Designing a nanobody against GH18144

The target is GH18144 from Deinococcus, possibly a single domain of it: MTYQREKLWRVAADEPATPEGCATVLRIMRAHGRPMSLSLIVGRAAPMSARLVAACISDLIVMQEEVSINDAELFELERP

The starting nanobody, numbered straight along its chain rather than by an antibody scheme, is: EVQLVESGGGLVRAGGSLRLSCAASLRTSSSSILAMGWFRQDPGKEREFVAAIRWSDGSTSYPDSVKGRFTISKDNARNAVYLQMNNLKPEDTAVYYCAVLVIDLRRFRIKMYWGQGTQVTVSS

Co-folded model of the target and the binder:
């Protein structure tokens, strides 16, 4: 993890997930079609902040059950 | 590393109540809780979602099977969650696991951690 990414993360306000952000993360994951790292999702979701991406991933995992984390710490789609 | 300590399980008659507690210990200052929740599991079955709370604003989520009977709450200062379980039914018998979703800002990583589980048994 780079110093600049960590510093930007620390100064960003705690952001709640948004329906639009969650939809964007799902779209990115569906388009990729394989498990994705946090870094890859954040890179593809620009200009969404890393904090907003993390909040959306959290909701998708815990509140919506659309996403899971595999043993390699990559995010996967739960299939309906 | 994150450690979870669950407590509050036990044996209760149908219609009774129990309150589960779970405290998370975060070992580094670069880690933050995103959400906490409770899951349950019968032997030989998949883990079932029971309740979750978003850490940022306290929003909660429940499946229909427990809605109206179970209430999750949090204590930010203690990094703890509680599950108040009312009107318990034999079908609620399971091992209950606390889970926490944590972001580690230094490693740029999100990981879910699980407790060791606490048994809840509801007799008819």
């Amino acid at each position: 993890m780079t110093y600049q990414r960590e510093k930007l993360w620390r100064v960003a306000a705690d952001e709640p997930a948004t329906p639009e952000g969650c939809a964007t993360v799902l779209r990115i994951m569906r388009a990729h079609g394989r498990p994705m790292s946090l870094s890859l999702i954040v890179g593809r979701a620009a200009p969404m902040s890393a904090r907003l991406v993390a909040a959306c991933i959290s909701d998708l995992i815990v509140m919506q059950e659309e996403v899971s984390i595999n043993d390699a710490e990559l995010f996967e789609l739960e299939r309906p | 590393e994150v450690q979870l300590v669950e407590s509050g399980g036990g044996l209760v008659r149908a219609g009774g109540s129990l309150r589960l507690s779970c405290a998370a210990s975060l070992r580094t200052s670069s880690s933050s809780i995103l959400a906490m929740g409770w899951f349950r599991q019968d032997p030989g079955k998949e883990r079932e979602f029971v309740a979750a709370i978003r850490w940022s604003d306290g929003s909660t989520s429940y499946p229909d099977s427990v809605k109206g009977r179970f209430t999750i709450s949090k204590d930010n200062a203690r990094n703890a969650v509680y599950l108040q379980m009312n009107n318990l039914k034999p079908e609620d018998t399971a091992v209950y696991y606390c889970a926490v979703l944590v972001i580690d800002l230094r490693r740029f990583r999100i990981k879910m951690y699980w407790g060791q589980g606490t048994q809840v048994t509801v007799s008819s």

The structures and binding effects that follow may be plausible, but all are computed predictions, not measurements.

We begin in the binder's CDR3. When I110V is applied, binding should weaken. I110 rests in a hydrophobic patch formed by the target's L38, A54, I57 and F75, and with valine the complex can't be placed reliably. Valine is one carbon shorter, so it probably underfills the patch.

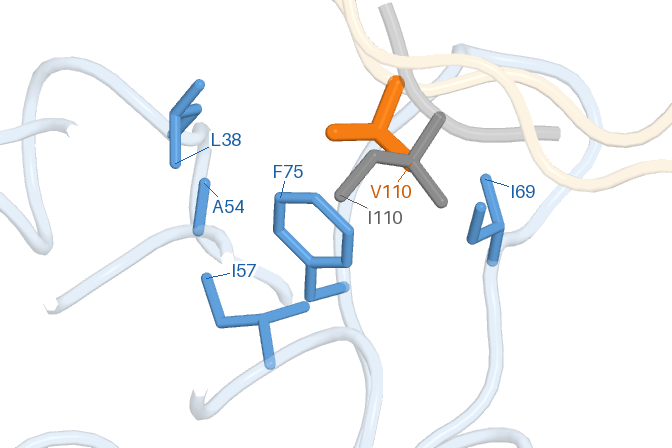
I110V beside the target's L38, A54, I57 and F75, with the old side chain gray, the new one orange and target residues blue. Here and below, any dashes link polar atoms that lie close in one sampled model; the description keeps to bonds found in a majority of the models.

The next substitution is R54T, in CDR2, and the predicted verdict is destabilizing. The binder's R54 forms a salt bridge with the target's D59. Threonine has neither the charge nor the reach for that, which may be why no convincing binding mode emerges.

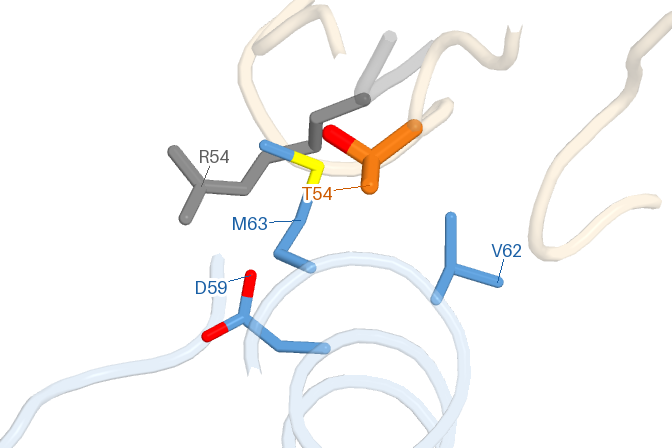
R54T with the target's D59, V62 and M63.

Nearby, the mutant S56T likely binds on par with the incumbent, our best design so far. Serine grazes the target's loop at D14 and P16, and threonine only brushes A13, D14 and E15. We keep the serine.

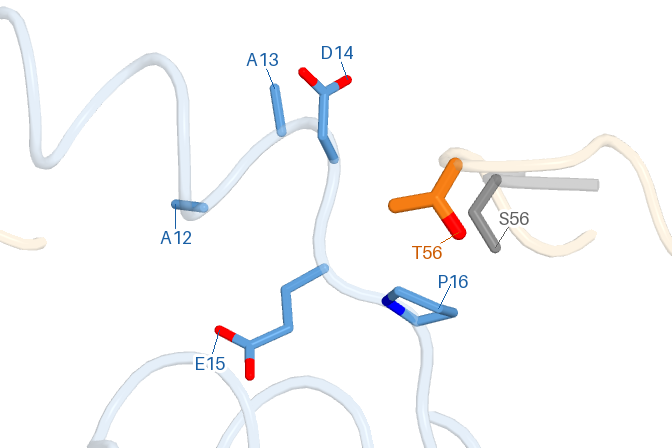
S56T with the target's loop from A12 to P16.

For I110L, the bottom line is improved predicted binding. Leucine holds the target's A54, I57 and F75, though it lets go of L38. Elsewhere, the binder's S32 gains a hydrogen bond to the target's R51, and its L34 and I103 settle against the target's A54, while L101 and R109 lose some packing. Leucine is the size of isoleucine but branches farther from the backbone, so shape probably makes the difference. This mutant becomes the incumbent.

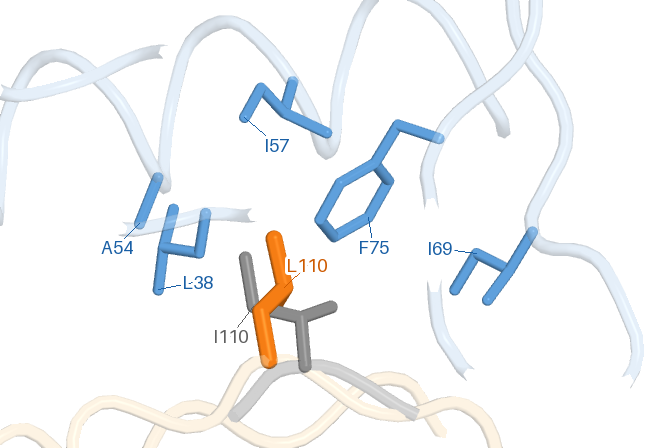
I110L with the target's L38, A54, I57 and F75.

Incorporating R109Y, one position along CDR3, is expected to reduce affinity. Arginine pairs with the target's E73, whereas the uncharged tyrosine merely skims L38. The new hydrogen bond to R51 disappears too, as does some packing on the target's W9 and A50. The lost charge pair is the likeliest cause.

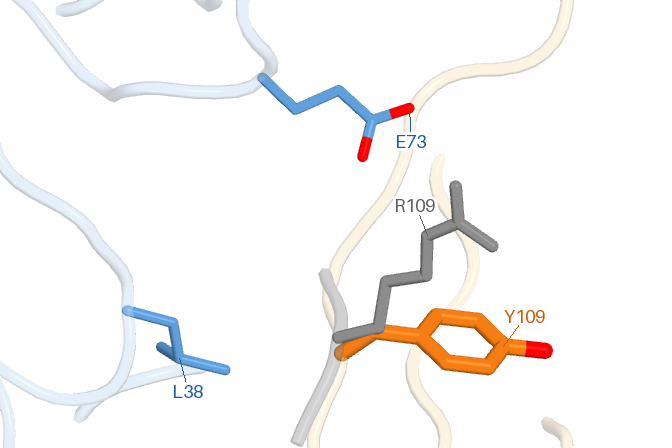
R109Y with the target's L38 and E73.

Now take S29W, R54F and R109D together. This mutant is classed as strongly affinity-reducing in the prediction, with no dependable pose. S29, in CDR1, has no lasting contact to lose, but the two arginines bridge to the target's D59 and E73, and aspartate could even repel E73. That fits the earlier arginine losses, although we can't divide the blame.

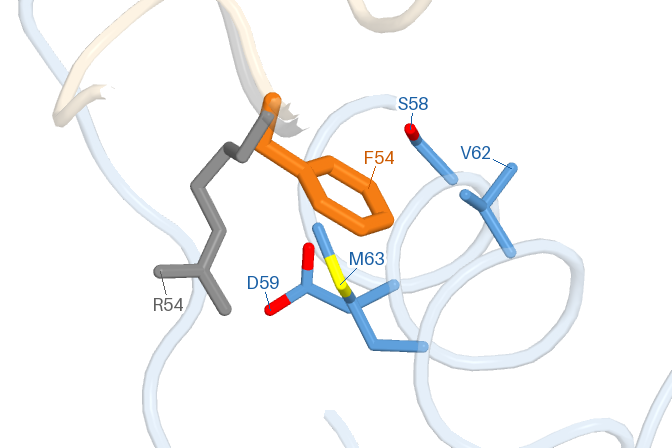
R54F with the target's S58, D59, V62 and M63, the mutant laid onto the earlier design's pose.

When L34I is applied in CDR1, binding should weaken sharply. Leucine lies against A54 and S58 on the target's helix, and with isoleucine the complex no longer settles into a trustworthy arrangement. Branching next to the backbone may crowd the helix or disturb the binder's own loop.

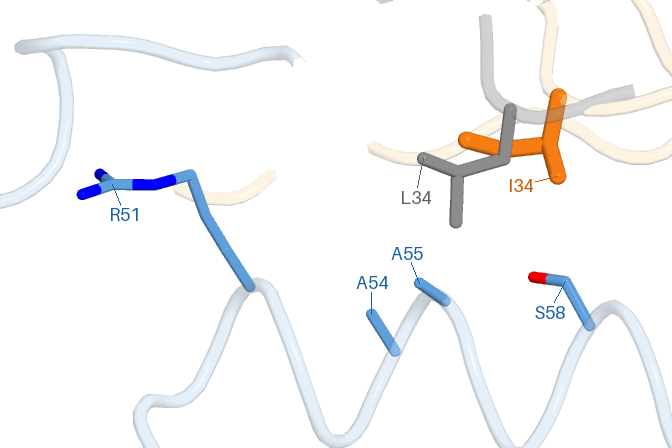
L34I with the target's R51, A54, A55 and S58.

For D104V, in CDR3, the predicted verdict is strongly destabilizing. The aspartate has no steady contact with the target, yet the mutant yields no reliable pose. The contacts don't explain this; perhaps D104 helps shape the loop.

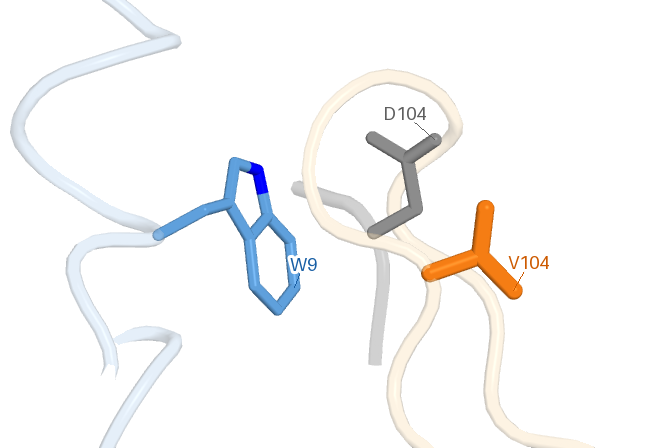
D104V with the target's W9.

With F108W, also in CDR3, the binder is likely tighter than the incumbent. Tryptophan keeps phenylalanine's contacts with the target's L38, S39 and V42 but drops A50, and the binder's L105 leaves the target's W9. No new partner accounts for the gain, though the broader ring may cover this stretch of helix better. We carry W108 forward.

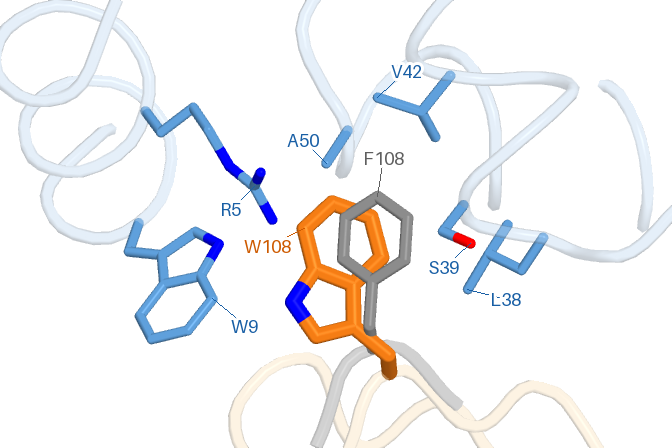
F108W with the target's L38, S39, V42 and A50.

The bottom line on S56L is that predicted binding is about unaffected. Leucine does pack against the target's D14 and P16, which serine only grazes, but contact with this rather polar loop seems to earn little. The incumbent stands.

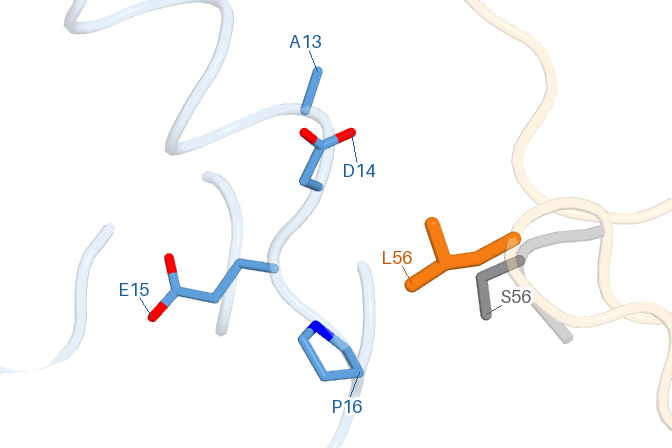
S56L with the target's A13, D14, E15 and P16.

Incorporating L34E, L105P and R109K together is expected to reduce affinity greatly. Glutamate keeps the target's S58 and trades packing on A54 for a salt bridge with R51. Proline leaves the target's A50 and R51 for W9, and lysine preserves the bridge to E73. The binder's I103 and W108 also reach the target's W9 and R5. Lost hydrophobic packing or a proline-distorted CDR3 could outweigh these additions, but we can't single out one substitution.

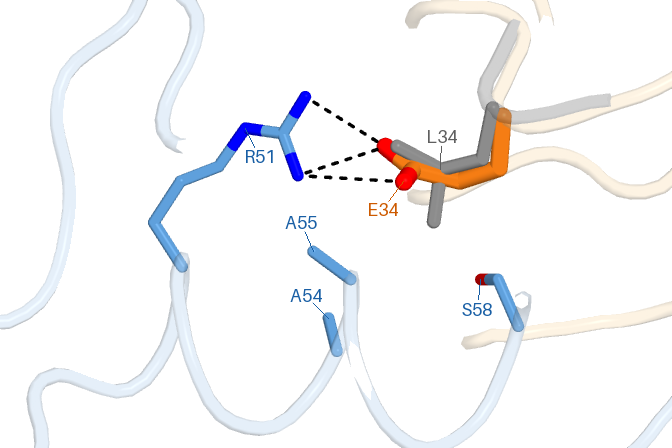
L34E with the target's R51, A54, A55 and S58.

M112W, further along CDR3, is classed as strongly affinity-enhancing in the prediction. Methionine only glances off the target's I61, V62 and I69, while tryptophan packs properly on I61 and V62. A broad, rigid ring probably buries this hydrophobic surface as a thin, flexible chain cannot. This is our new incumbent.

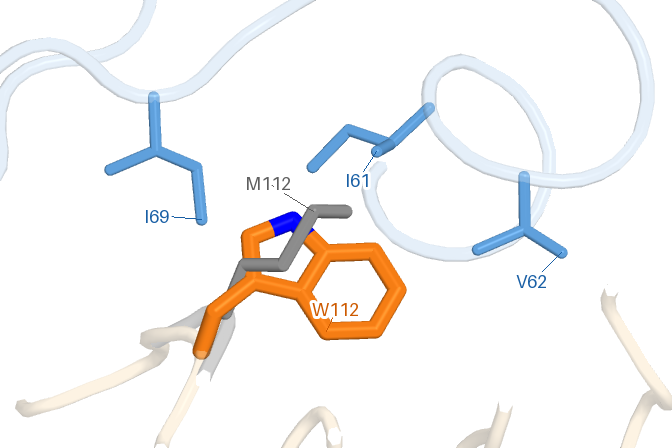
M112W with the target's I61, V62 and I69.

When S59D is applied in the binder's CDR2, binding should persist roughly unchanged. A faint touch on the target's M63 becomes real packing, but methionine offers the new charge no partner. We stay with the incumbent.

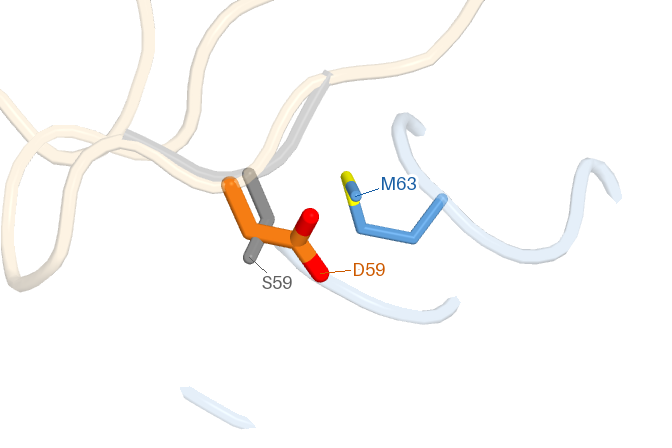
S59D with the target's M63.

For L110F, the predicted verdict is strongly destabilizing. Phenylalanine keeps the target's A54, I57 and F75 and adds L38, S58, I61 and I69, and the binder's S29 gains a backbone hydrogen bond to the target's R10. But the binder's L34 comes off the target's A54, and its S61 stops packing on the target's M63. The ring may be too bulky, shifting the rest of the binder. Touching more residues need not mean fitting better.

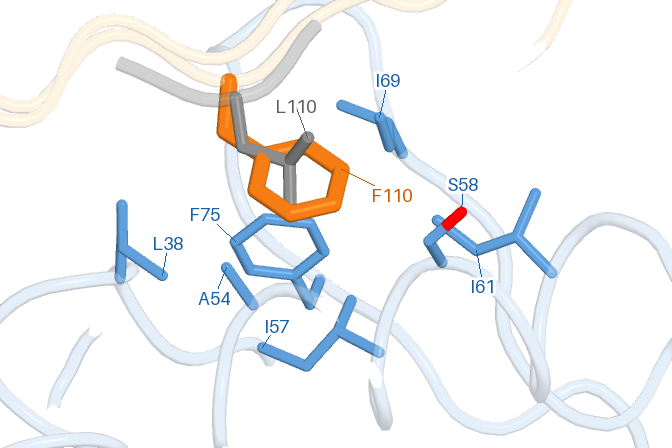
L110F with the target's L38, A54, I57, S58, I61, I69 and F75.

With W112V, the binder is likely far looser than the incumbent. Valine loses the target's I61 and V62 and scarcely reaches I69, and the binder's L110 slips off the target's A54. Taken with methionine, this suggests that hydrophobicity alone is not enough here and that breadth matters.

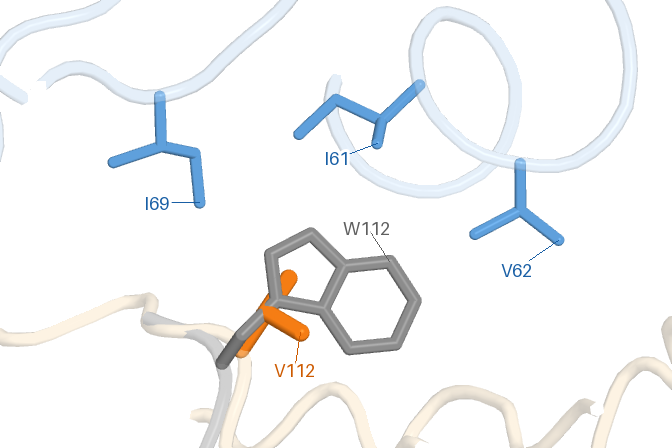
W112V with the target's I61, V62 and I69.

Next come S56L, S59D and S61T together in CDR2, and the bottom line is improved predicted binding. L56 packs on the target's D14 and P16, while the binder's D59 only brushes M63. T61 gives up serine's hydrogen bond to the backbone of the target's V62 and packs on both V62 and M63. The binder's R54 also adds packing on the target's D59. The first two substitutions were about neutral alone, so it is tempting to credit threonine, but it is never tested alone and the effect may be joint. All three enter the incumbent.

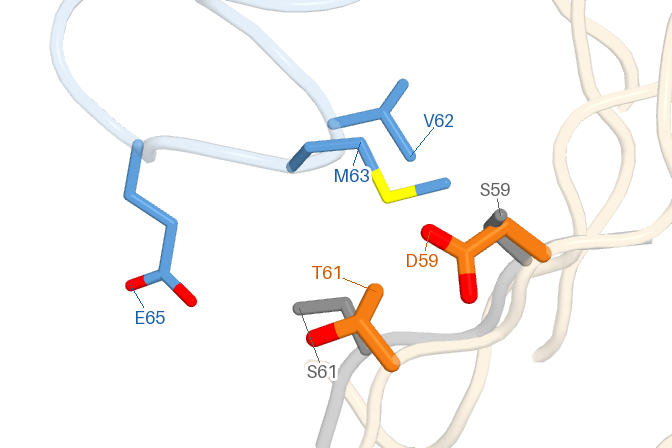
S61T and S59D with the target's V62, M63 and E65.

Incorporating L34I, T60V and W108S is expected to reduce affinity greatly, and no credible pose is found. In the incumbent, L34 sits on the target's S58, T60 in CDR2 grazes M63, and W108 covers L38, S39 and V42. L34I was already damaging alone, and serine removes the ring at 108, but the separate contributions are unknown.

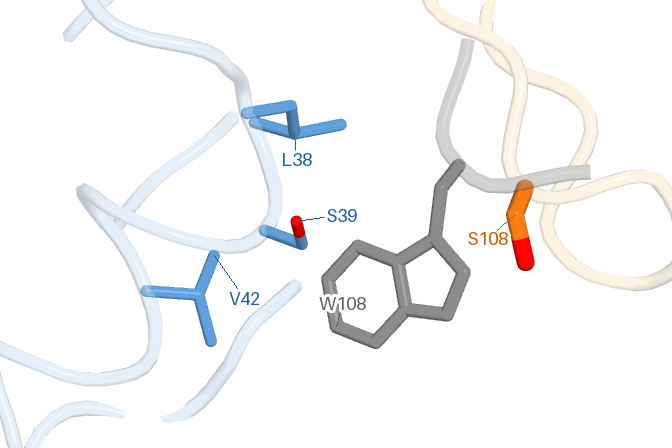
W108S with the target's L38, S39 and V42, the mutant laid onto the earlier design's pose.

A35G, in CDR1, is classed as affinity-reducing in the prediction. Alanine's methyl group rests on the target's V62, which glycine hardly touches. The binder's F49, D59 and L101 pick up contacts, but its R54 loses packing on the target's D59 and its L110 leaves the target's A54. The missing methyl, or a more flexible backbone, may let the interface shift.

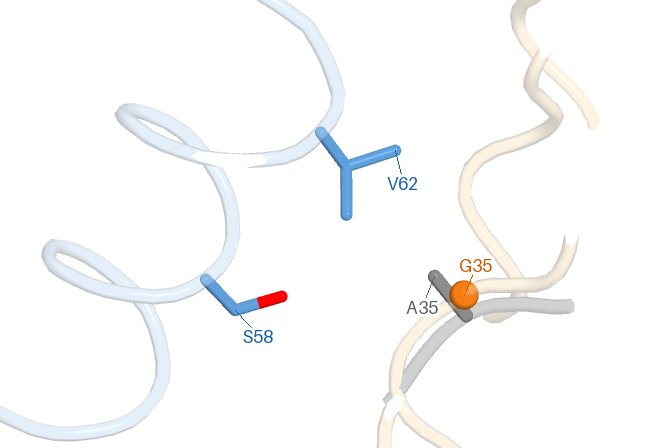
A35G with the target's S58 and V62.

The best design overall therefore carries S56L, S59D, S61T, F108W, I110L and M112W. It is predicted to bind far better than the start, with a confidently modelled interface: EVQLVESGGGLVRAGGSLRLSCAASLRTSSSSILAMGWFRQDPGKEREFVAAIRWLDGDTTYPDSVKGRFTISKDNARNAVYLQMNNLKPEDTAVYYCAVLVIDLRRWRLKWYWGQGTQVTVSS

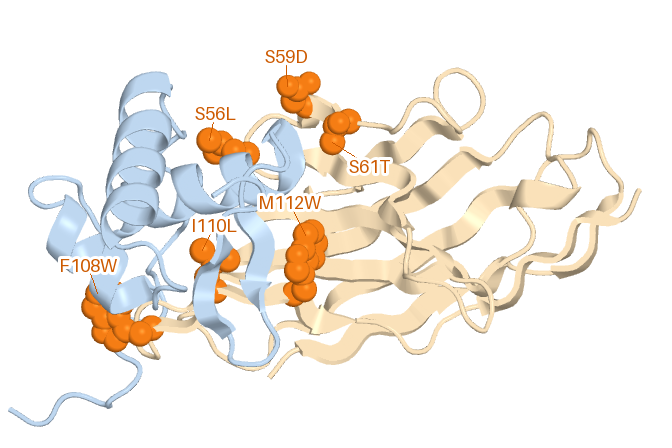
The whole final complex, with the target pale blue, the binder pale orange and the side chains that differ from the start as orange spheres.

So what does this target want? The predictions favor a hydrophobic CDR3 with carefully matched side chains: tryptophan at 108 over the target's L38, S39 and V42, leucine at 110 against L38, A54, I57 and F75, and tryptophan at 112 on I61 and V62. Around that core they favor positive charges, with the binder's R54 facing the target's D59 and its R109 and K111 facing E73. In CDR1, they favor L34 on the target's S58 and A35 on V62. The binder's positions 56 and 59 appear tolerant, and L56, D59 and T61 help as a set.

The predictions argue against removing either arginine's charge, putting valine or phenylalanine at 110, shrinking 35 or 112, and placing isoleucine at 34. They also favor leaving the binder's D104 alone, even though it makes no steady contact with the target.